# Minibinder variants against a Megasphaera DUF2292 domain-containing protein

The target is a DUF2292 domain-containing protein from Megasphaera.

Target sequence: MKNRGGASNQGNALTYALDLIQQTCSGEIALVIQDSRLIQLERNERIVLCQGQGICRKPPDRKGIEQQIRSSLGNLQYGKLVVVIKKHEIVRIERTEKKLIRKAEG

Starting binder: PSEEEERRRRQIMALAFFVFSVLYEDRQRRQQQGEGNEEETEEMRREYERMQREFEEEMRRRQ

In silico complex, binder last:
């Protein structure tokens, strides 16, 4: 038996997400972070990759992707993490940090 | 709801859970090093457990 449930769930979640991305997506997934909590709620264009082809896909670099995500989340209290997907793979993870972003006053 | 919409929802949920688990793991590490706010860590633990249940239920539905 593995030593912790947290570690197995975390690895399973990333693997599952990558598998789903590999099957269907080209586009962007934006994950909104508020108070160091994930509030995922951003426009996803639902760009259907079926018209092209999801070729040229390298083996999933889970460790590299995990490291990029961890690095991007460090000290992120307010902002967004944008996962850019092309050809059924995560090709870029972008971090945007903001303070007091909830102001649209004029 | 279409099948594509549900697939996208599951995809987003799984990625969200993974990202939150990373945030929670980092919080635990900092608290273990003597940093901090134990009540905030407890709140994150509850949220983590809630998201974990949702993820596990989703995995069972695939069965």
């Amino acid at each position: 038996m593995k030593n912790r449930g947290g570690a197995s769930n975390q690895g399973n979640a990333l693997t599952y997400a990558l598998d789903l991305i590999q099957q269907t997506c080209s586009g962007e997934i934006a994950l909104v972070i508020q108070d160091s909590r994930l509030i995922q709620l951003e426009r996803n264009e639902r760009i259907v990759l079926c018209q092209g082809q999801g070729i040229c896909r390298k083996p999933p670099d889970r460790k590299g992707i995990e490291q990029q995500i961890r690095s991007s989340l460090g000290n992120l209290q307010y902002g967004k993490l944008v996962v850019v997907i092309k050809k059924h793979e995560i090709v870029r993870i972008e971090r945007t940090e903001k303070k007091l972003i909830r102001k649209a006053e004029g | 709801p279409s099948e594509e919409e549900e697939r996208r929802r599951r995809q987003i949920m799984a990625l969200a859970f993974f990202v939150f688990s990373v945030l929670y793991e980092d919080r635990q590490r900092r608290q273990q090093q003597g940093e901090g706010n134990e009540e905030e860590t407890e709140e994150m633990r509850r949220e983590y457990e809630r998201m974990q249940r949702e993820f596990e239920e989703e995995m069972r539905r695939r069965q």

Every structure here is predicted, and every binding outcome is computed from those structures rather than measured.

## Phe18Leu

Phe18Leu is a poorer predicted binder than the starting design, which remains the baseline. In the binder's first helix, Phe18 rests against target Gln10, Ala13, Leu14, Glu66 and Ile69. The leucine variant cannot be placed reliably, perhaps because this broad pocket needs an aromatic ring to fill it.

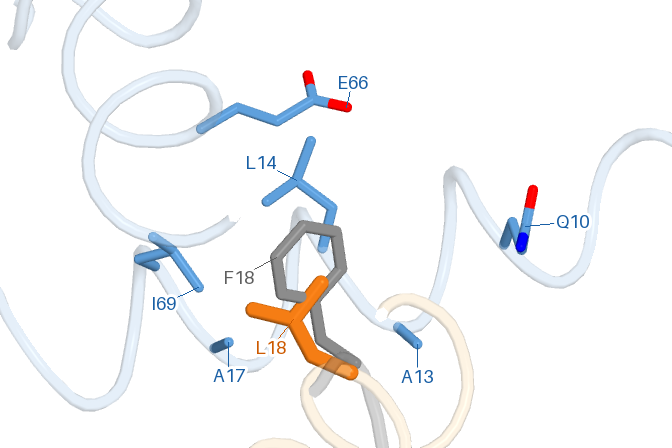
Phe18Leu near target Gln10, Leu14 and Ile69, with the old side chain gray, the new one orange and target residues blue. Only one of the repeated predictions is pictured each time, with dashes for its possible hydrogen bonds; the description keeps to bonds found in a majority of the models.

## Ala16Leu

The calculation disfavors Ala16Leu, and it is dropped. Ala16, in the first helix, only grazes target Leu38. Leucine offers more hydrophobic surface, but the variant's position on the target is uncertain; the branched side chain may fit this space badly.

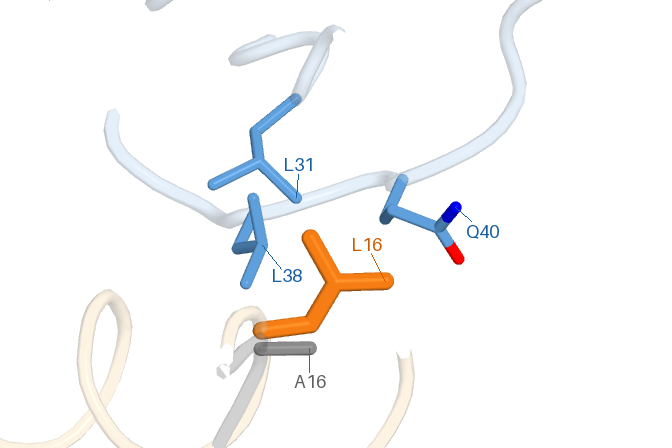
Ala16Leu overlaid on the baseline pose, near target Leu31, Leu38 and Gln40.

## Phe18Tyr

Phe18Tyr leaves computed binding about the same, so the baseline keeps phenylalanine. Tyrosine preserves the contacts with target Gln10, Ala13, Leu14 and Ile69, and hydrogen-bonds to Glu66. Alongside the leucine result, this suggests that the ring matters and the hydroxyl adds little.

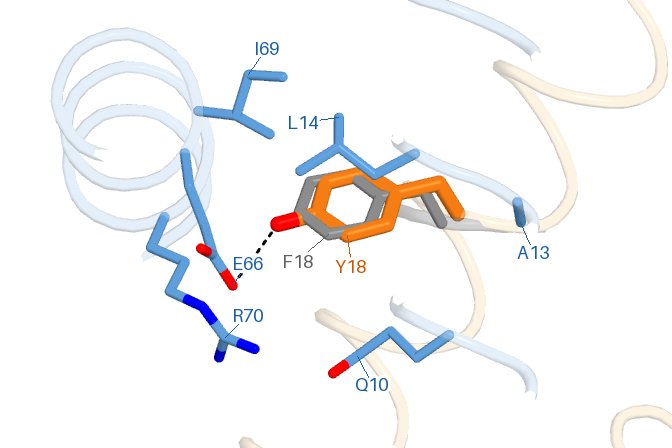
Phe18Tyr among target Gln10, Ala13, Leu14, Glu66 and Ile69.

## Gln52Glu

With Gln52Glu, computed binding goes up, and the variant becomes the baseline. Gln52, in the second helix, leans on target Asn9. Glutamate keeps that contact and adds a hydrogen bond, plausibly because a carboxylate is a strong acceptor. Binder Arg8 also reaches target Leu20, binder Phe55 meets Asn9, and binder Gln11 hydrogen-bonds to Gln23.

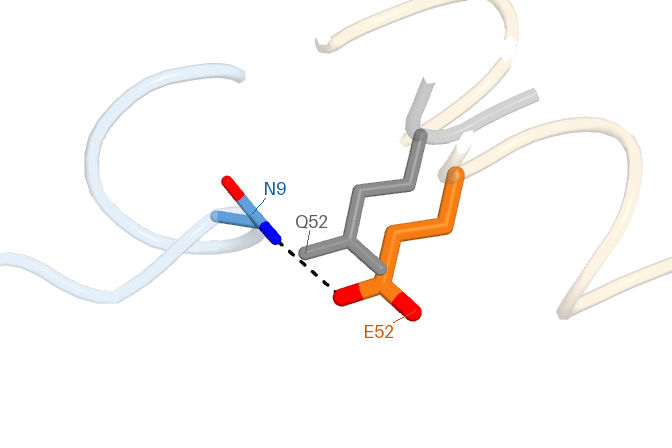
Gln52Glu beside target Asn9.

## Leu15Phe

The calculation is essentially indifferent to Leu15Phe, and leucine stays. Both side chains sit against target Ala17 and Ile29 from the first helix, so the ring finds no new partner. Binder Phe18 gains contact with target Ala13, while binder Arg8 leaves Leu20 and binder Glu43 loses its salt bridge to Arg37.

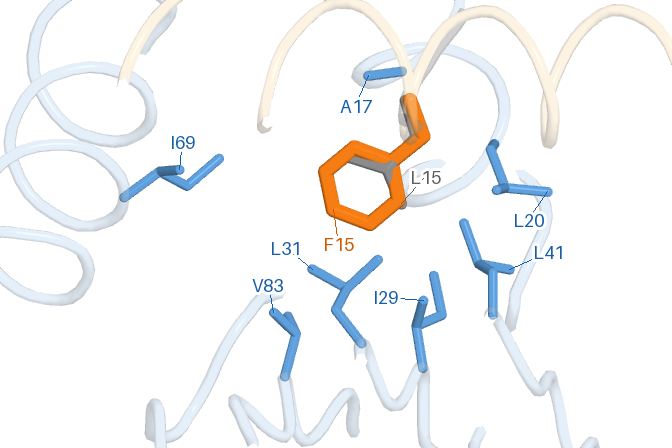
Leu15Phe near target Ala17, Leu20, Ile29 and Leu31.

## Ala14Gly

Ala14Gly is a better predicted binder and is carried forward. Ala14, in the first helix, lies against target Ala13 and Tyr16, which glycine hardly reaches. However, binder Arg10 now meets target Tyr16, and binder Phe18 meets Ala13. Glycine usually costs helix stability, but losing the methyl may let the helices settle closer together.

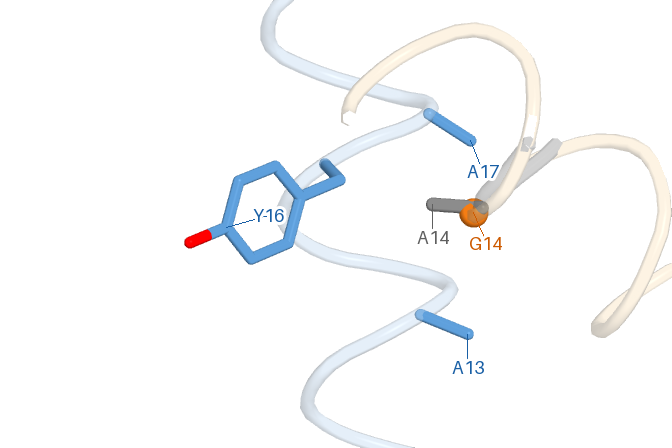
Ala14Gly facing target Ala13, Tyr16 and Ala17.

## Glu52Lys

Computed binding falls sharply with Glu52Lys, so glutamate stays. The hydrogen bond to target Asn9 disappears, and lysine makes only glancing contact. Its positive amine cannot accept a hydrogen bond, which fits the idea that this position benefits from a strong acceptor.

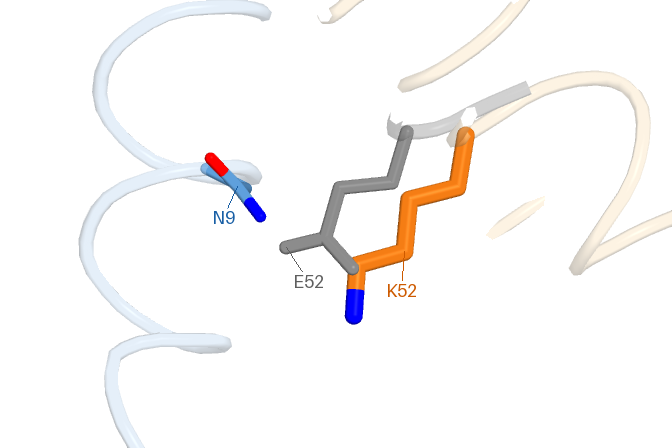
Glu52Lys beside target Asn9.

## Glu25Lys

Glu25Lys is strongly disfavored by the calculation and is discarded. From the first helix, Glu25 hydrogen-bonds to target Gln10 and forms a salt bridge with Arg70. The variant yields no dependable complex, probably because lysine replaces attraction to the arginine with repulsion.

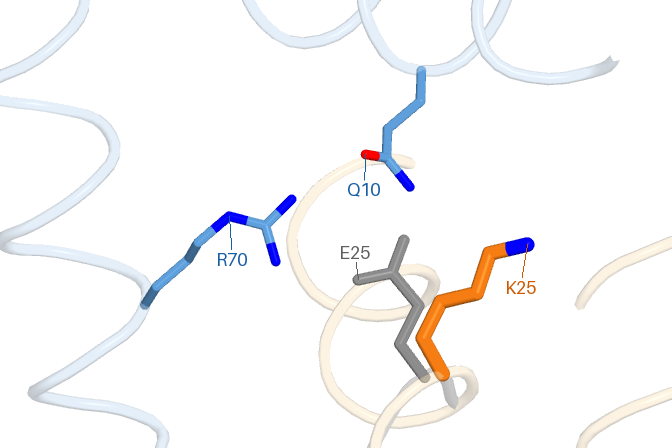
Glu25Lys overlaid on the baseline pose, near target Gln10 and Arg70.

## Phe55Met

Phe55Met makes no clear difference to computed binding and is not adopted. Phe55, in the second helix, covers target Asn12, Ala13 and Tyr16. Methionine gives up Asn12 but holds the others, so a sizeable hydrophobic side chain seems sufficient even without a ring.

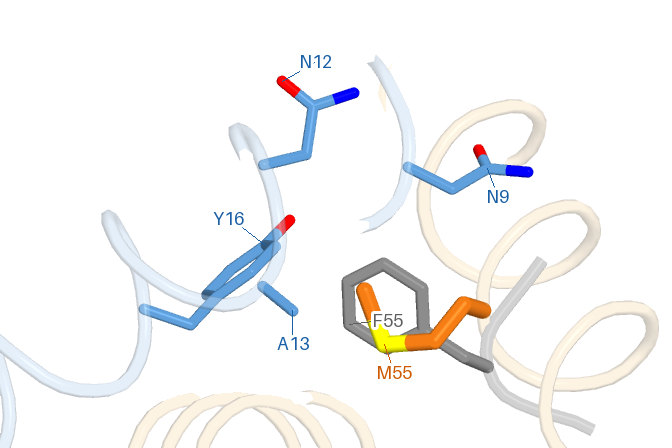
Phe55Met near target Asn12, Ala13 and Tyr16.

## Glu25Ile + Arg30Lys + Met44Ala

Glu25Ile + Arg30Lys + Met44Ala is a much poorer predicted binder, and the baseline stands. Isoleucine cannot reproduce Glu25's polar bonds to target Gln10 and Arg70. Arg30, in the first helix, skims target Ser36, Asn75 and Gln77, while Met44, in the second, contacts Ser36. The variant's placement is unreliable. Losing Glu25 is a plausible cause, but the mutations are not separated.

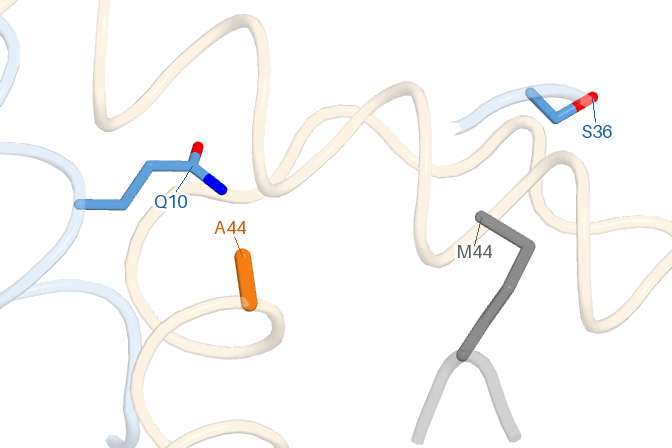
Met44Ala overlaid on the baseline pose, with target Gln10 and Ser36.

## Ala16Met

The calculation favors Ala16Met, which enters the baseline. Methionine settles onto target Leu38 and Leu41, strand residues that alanine scarcely reaches. Binder Arg30 gains contact with target Gln77, though binder Ile12 leaves Leu41 and binder Leu23 leaves Ile33. A flexible, unbranched chain may fit where leucine does not, although leucine was tried on an earlier baseline.

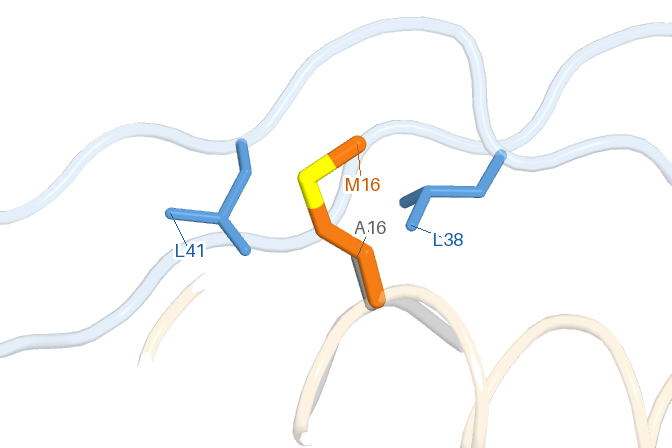
Ala16Met beside target Leu38 and Leu41.

## Glu6Ala + Arg10Ile + Phe20Met

Computed binding rises with Glu6Ala + Arg10Ile + Phe20Met, and all three first-helix mutations are kept. Position 6 has no consistent target partner before or after. Ile10 takes over Arg10's contact with target Tyr16, offering the ring a nonpolar neighbor. Met20 loses Phe20's faint contact with target Arg37, and binder Met59 gains one with Asn12. No single mutation can be credited.

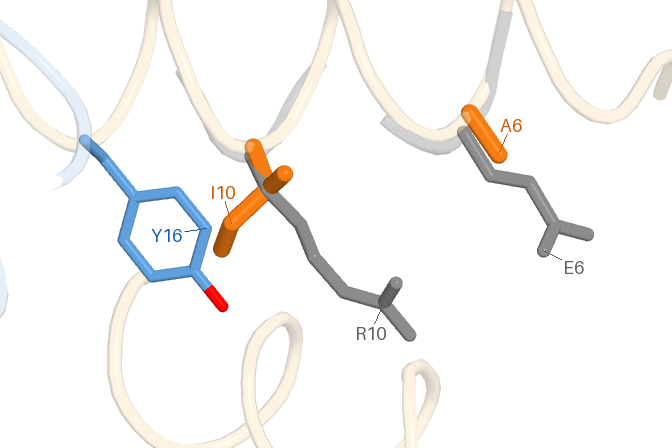
Arg10Ile and Glu6Ala, shown with target Tyr16.

## Val22Trp + Glu47Asp + Glu52Ser

Val22Trp + Glu47Asp + Glu52Ser is disfavored by the calculation and set aside. In the first helix, Trp22 keeps valine's partners, target Arg70 and Leu73. In the second, Asp47 forms a salt bridge with target Arg37, and Ser52 still hydrogen-bonds to Asn9. Around target Gln10, binder Phe18 and Glu25 lose their contacts while binder Phe17 and Tyr48 gain them. That rearrangement may outweigh the new salt bridge, but its source is unresolved.

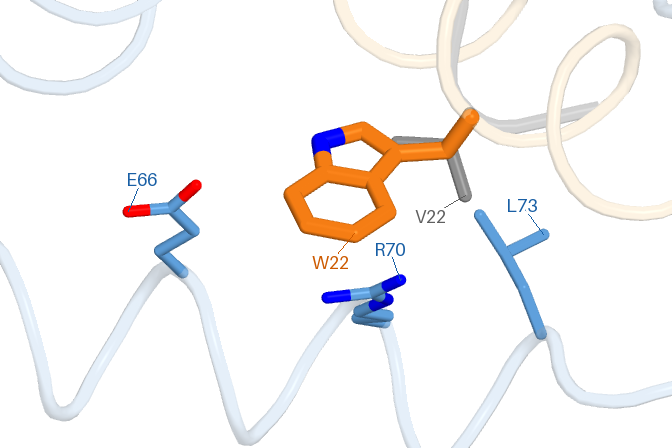
Val22Trp near target Glu66, Arg70 and Leu73.

## Gly14Met

Gly14Met sends computed binding far down, and glycine is retained. Methionine itself contacts target Ala13, Tyr16 and Ala17. Yet binder Gln11 loses target Asp19, binder Glu56 loses Asn9, and binder Phe55 exchanges Tyr16 for Asn9. The added bulk probably displaces its neighbors, consistent with glycine being favored over alanine.

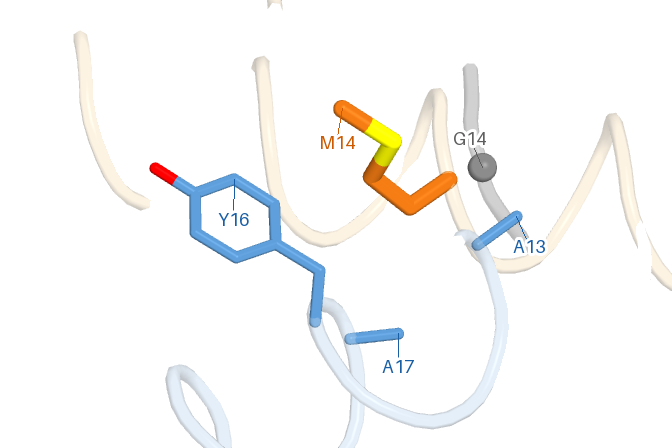
Gly14Met facing target Ala13, Tyr16 and Ala17.

## Leu23Val

Leu23Val is a far poorer predicted binder and is not kept. Leu23, in the first helix, lies along target Arg37 and Leu38, whereas the shorter valine contacts Leu73 instead. Binder Met44 and Glu47 gain contacts, but binder Arg8, Leu15 and Phe18 lose target Arg43, Leu41 and Ala13, respectively. Leucine's reach may hold the helix in position.

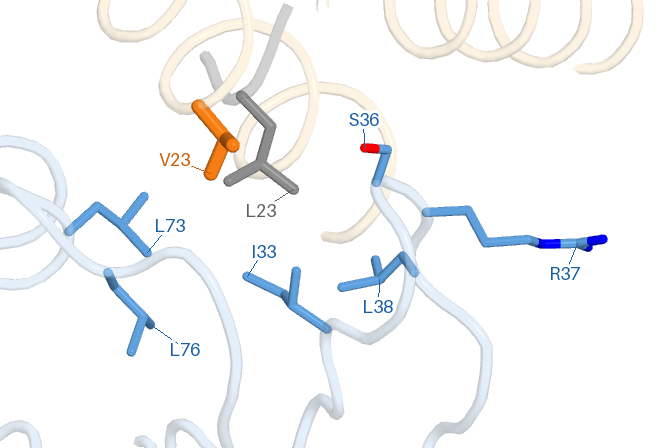
Leu23Val near target Ile33, Arg37, Leu38 and Leu73.

## Leu23Ala

The calculation strongly disfavors Leu23Ala, so leucine stays. Alanine loses target Arg37 and Leu38 and merely brushes Ser36. Contacts again shift along the helix: binder Leu15 trades target Ile29 for Leu38, binder Arg8 loses Arg43, and binder Gln11 loses Asp19. Both shorter side chains point to a need for length here.

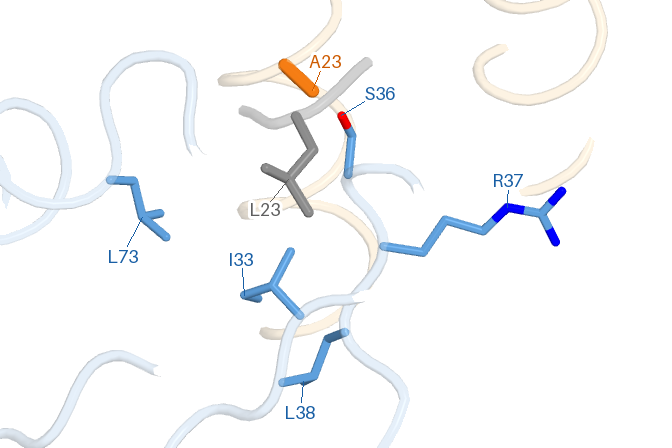
Leu23Ala near target Ser36, Arg37 and Leu38.

## Glu40Arg

With Glu40Arg, computed binding drops steeply, and the baseline is unchanged. Glu40, in the second helix, has no lasting contact with the target, yet the variant cannot be positioned with confidence. Contacts do not explain this; repulsion from target Arg37 is only a possibility.

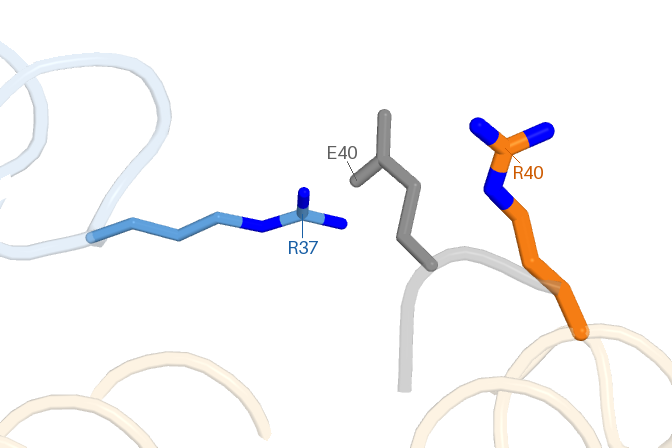
Glu40Arg overlaid on the baseline pose, with target Arg37.

## Val19Phe + Met44Gln + Glu56Ala

Val19Phe + Met44Gln + Glu56Ala is heavily disfavored by the calculation and dropped. Val19, in the first helix, nestles among target Leu31, Leu38 and Leu73. In the second, Met44 rests on target Arg37 and Glu56 hydrogen-bonds to Asn9. No trustworthy binding mode emerges. Phenylalanine may crowd the leucine pocket and alanine cannot keep the hydrogen bond, but neither effect is isolated.

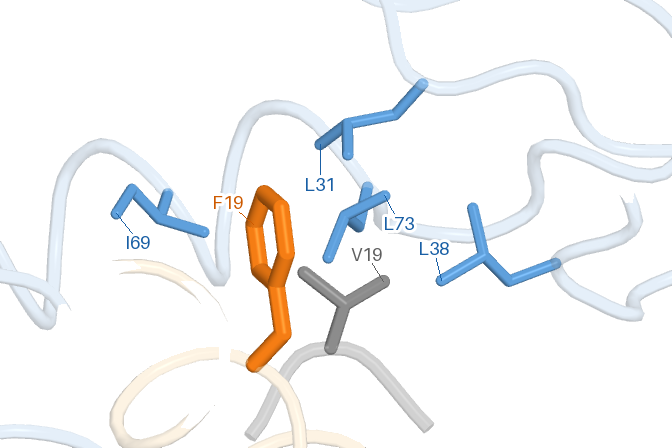
Val19Phe overlaid on the baseline pose, among target Leu31, Leu38, Ile69 and Leu73.

## Ile12Leu + Val22Ala + Met44Phe

Computed binding goes down with Ile12Leu + Val22Ala + Met44Phe, and the baseline holds. Position 12, in the first helix, switches from target Leu41 to Leu20. Ala22 largely withdraws from target Arg70 and Leu73, and Phe44 leaves Arg37 for a faint contact with Ser36. Binder Phe18 and Glu25 again give way to Phe17 and Tyr48 at target Gln10. Thinner packing may contribute, though the mutations share the result.

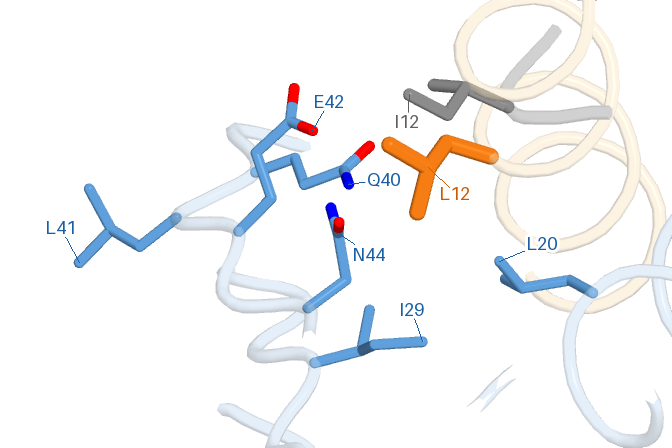
Ile12Leu near target Leu20, Ile29 and Leu41.

## What this target wants from a binder

The best design carries Glu6Ala + Arg10Ile + Ala14Gly + Ala16Met + Phe20Met + Gln52Glu. It is a far better predicted binder than the starting design, with a confidently modelled interface.

Final binder: PSEEEARRRIQIMGLMFFVMSVLYEDRQRRQQQGEGNEEETEEMRREYERMEREFEEEMRRRQ

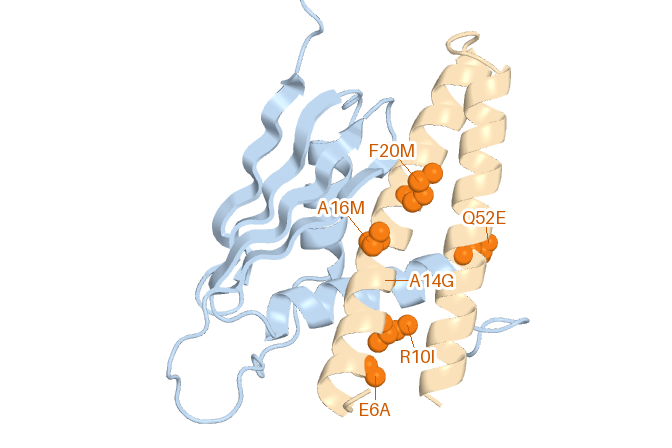
The final complex, with the target pale blue, the binder pale orange and side chains that differ from the start as orange spheres.

The predictions favor a first helix with a closely fitted hydrophobic face. Binder position 18 needs an aromatic ring near target Leu14 and Ile69, position 23 needs leucine's reach to Arg37 and Leu38, and position 16 favors flexible methionine against Leu38 and Leu41. Position 14 does best with no side chain. Binder positions 15 and 55 accept more than one large hydrophobe. Val19 and Val22 sit against target Leu73, but their replacements were tested only in combinations.

Among polar contacts, the predictions favor glutamate at binder position 25, facing target Gln10 and Arg70, and at 52, facing Asn9. The final model also pairs binder Glu56 with target Asn9, and binder Glu43 with Arg37.

The calculations argue against positive charge at binder positions 25, 40 and 52, bulk at 14, leucine at 16 or 18, and shortening at 23. An added contact helps predicted binding only when the rest of the interface can accommodate it.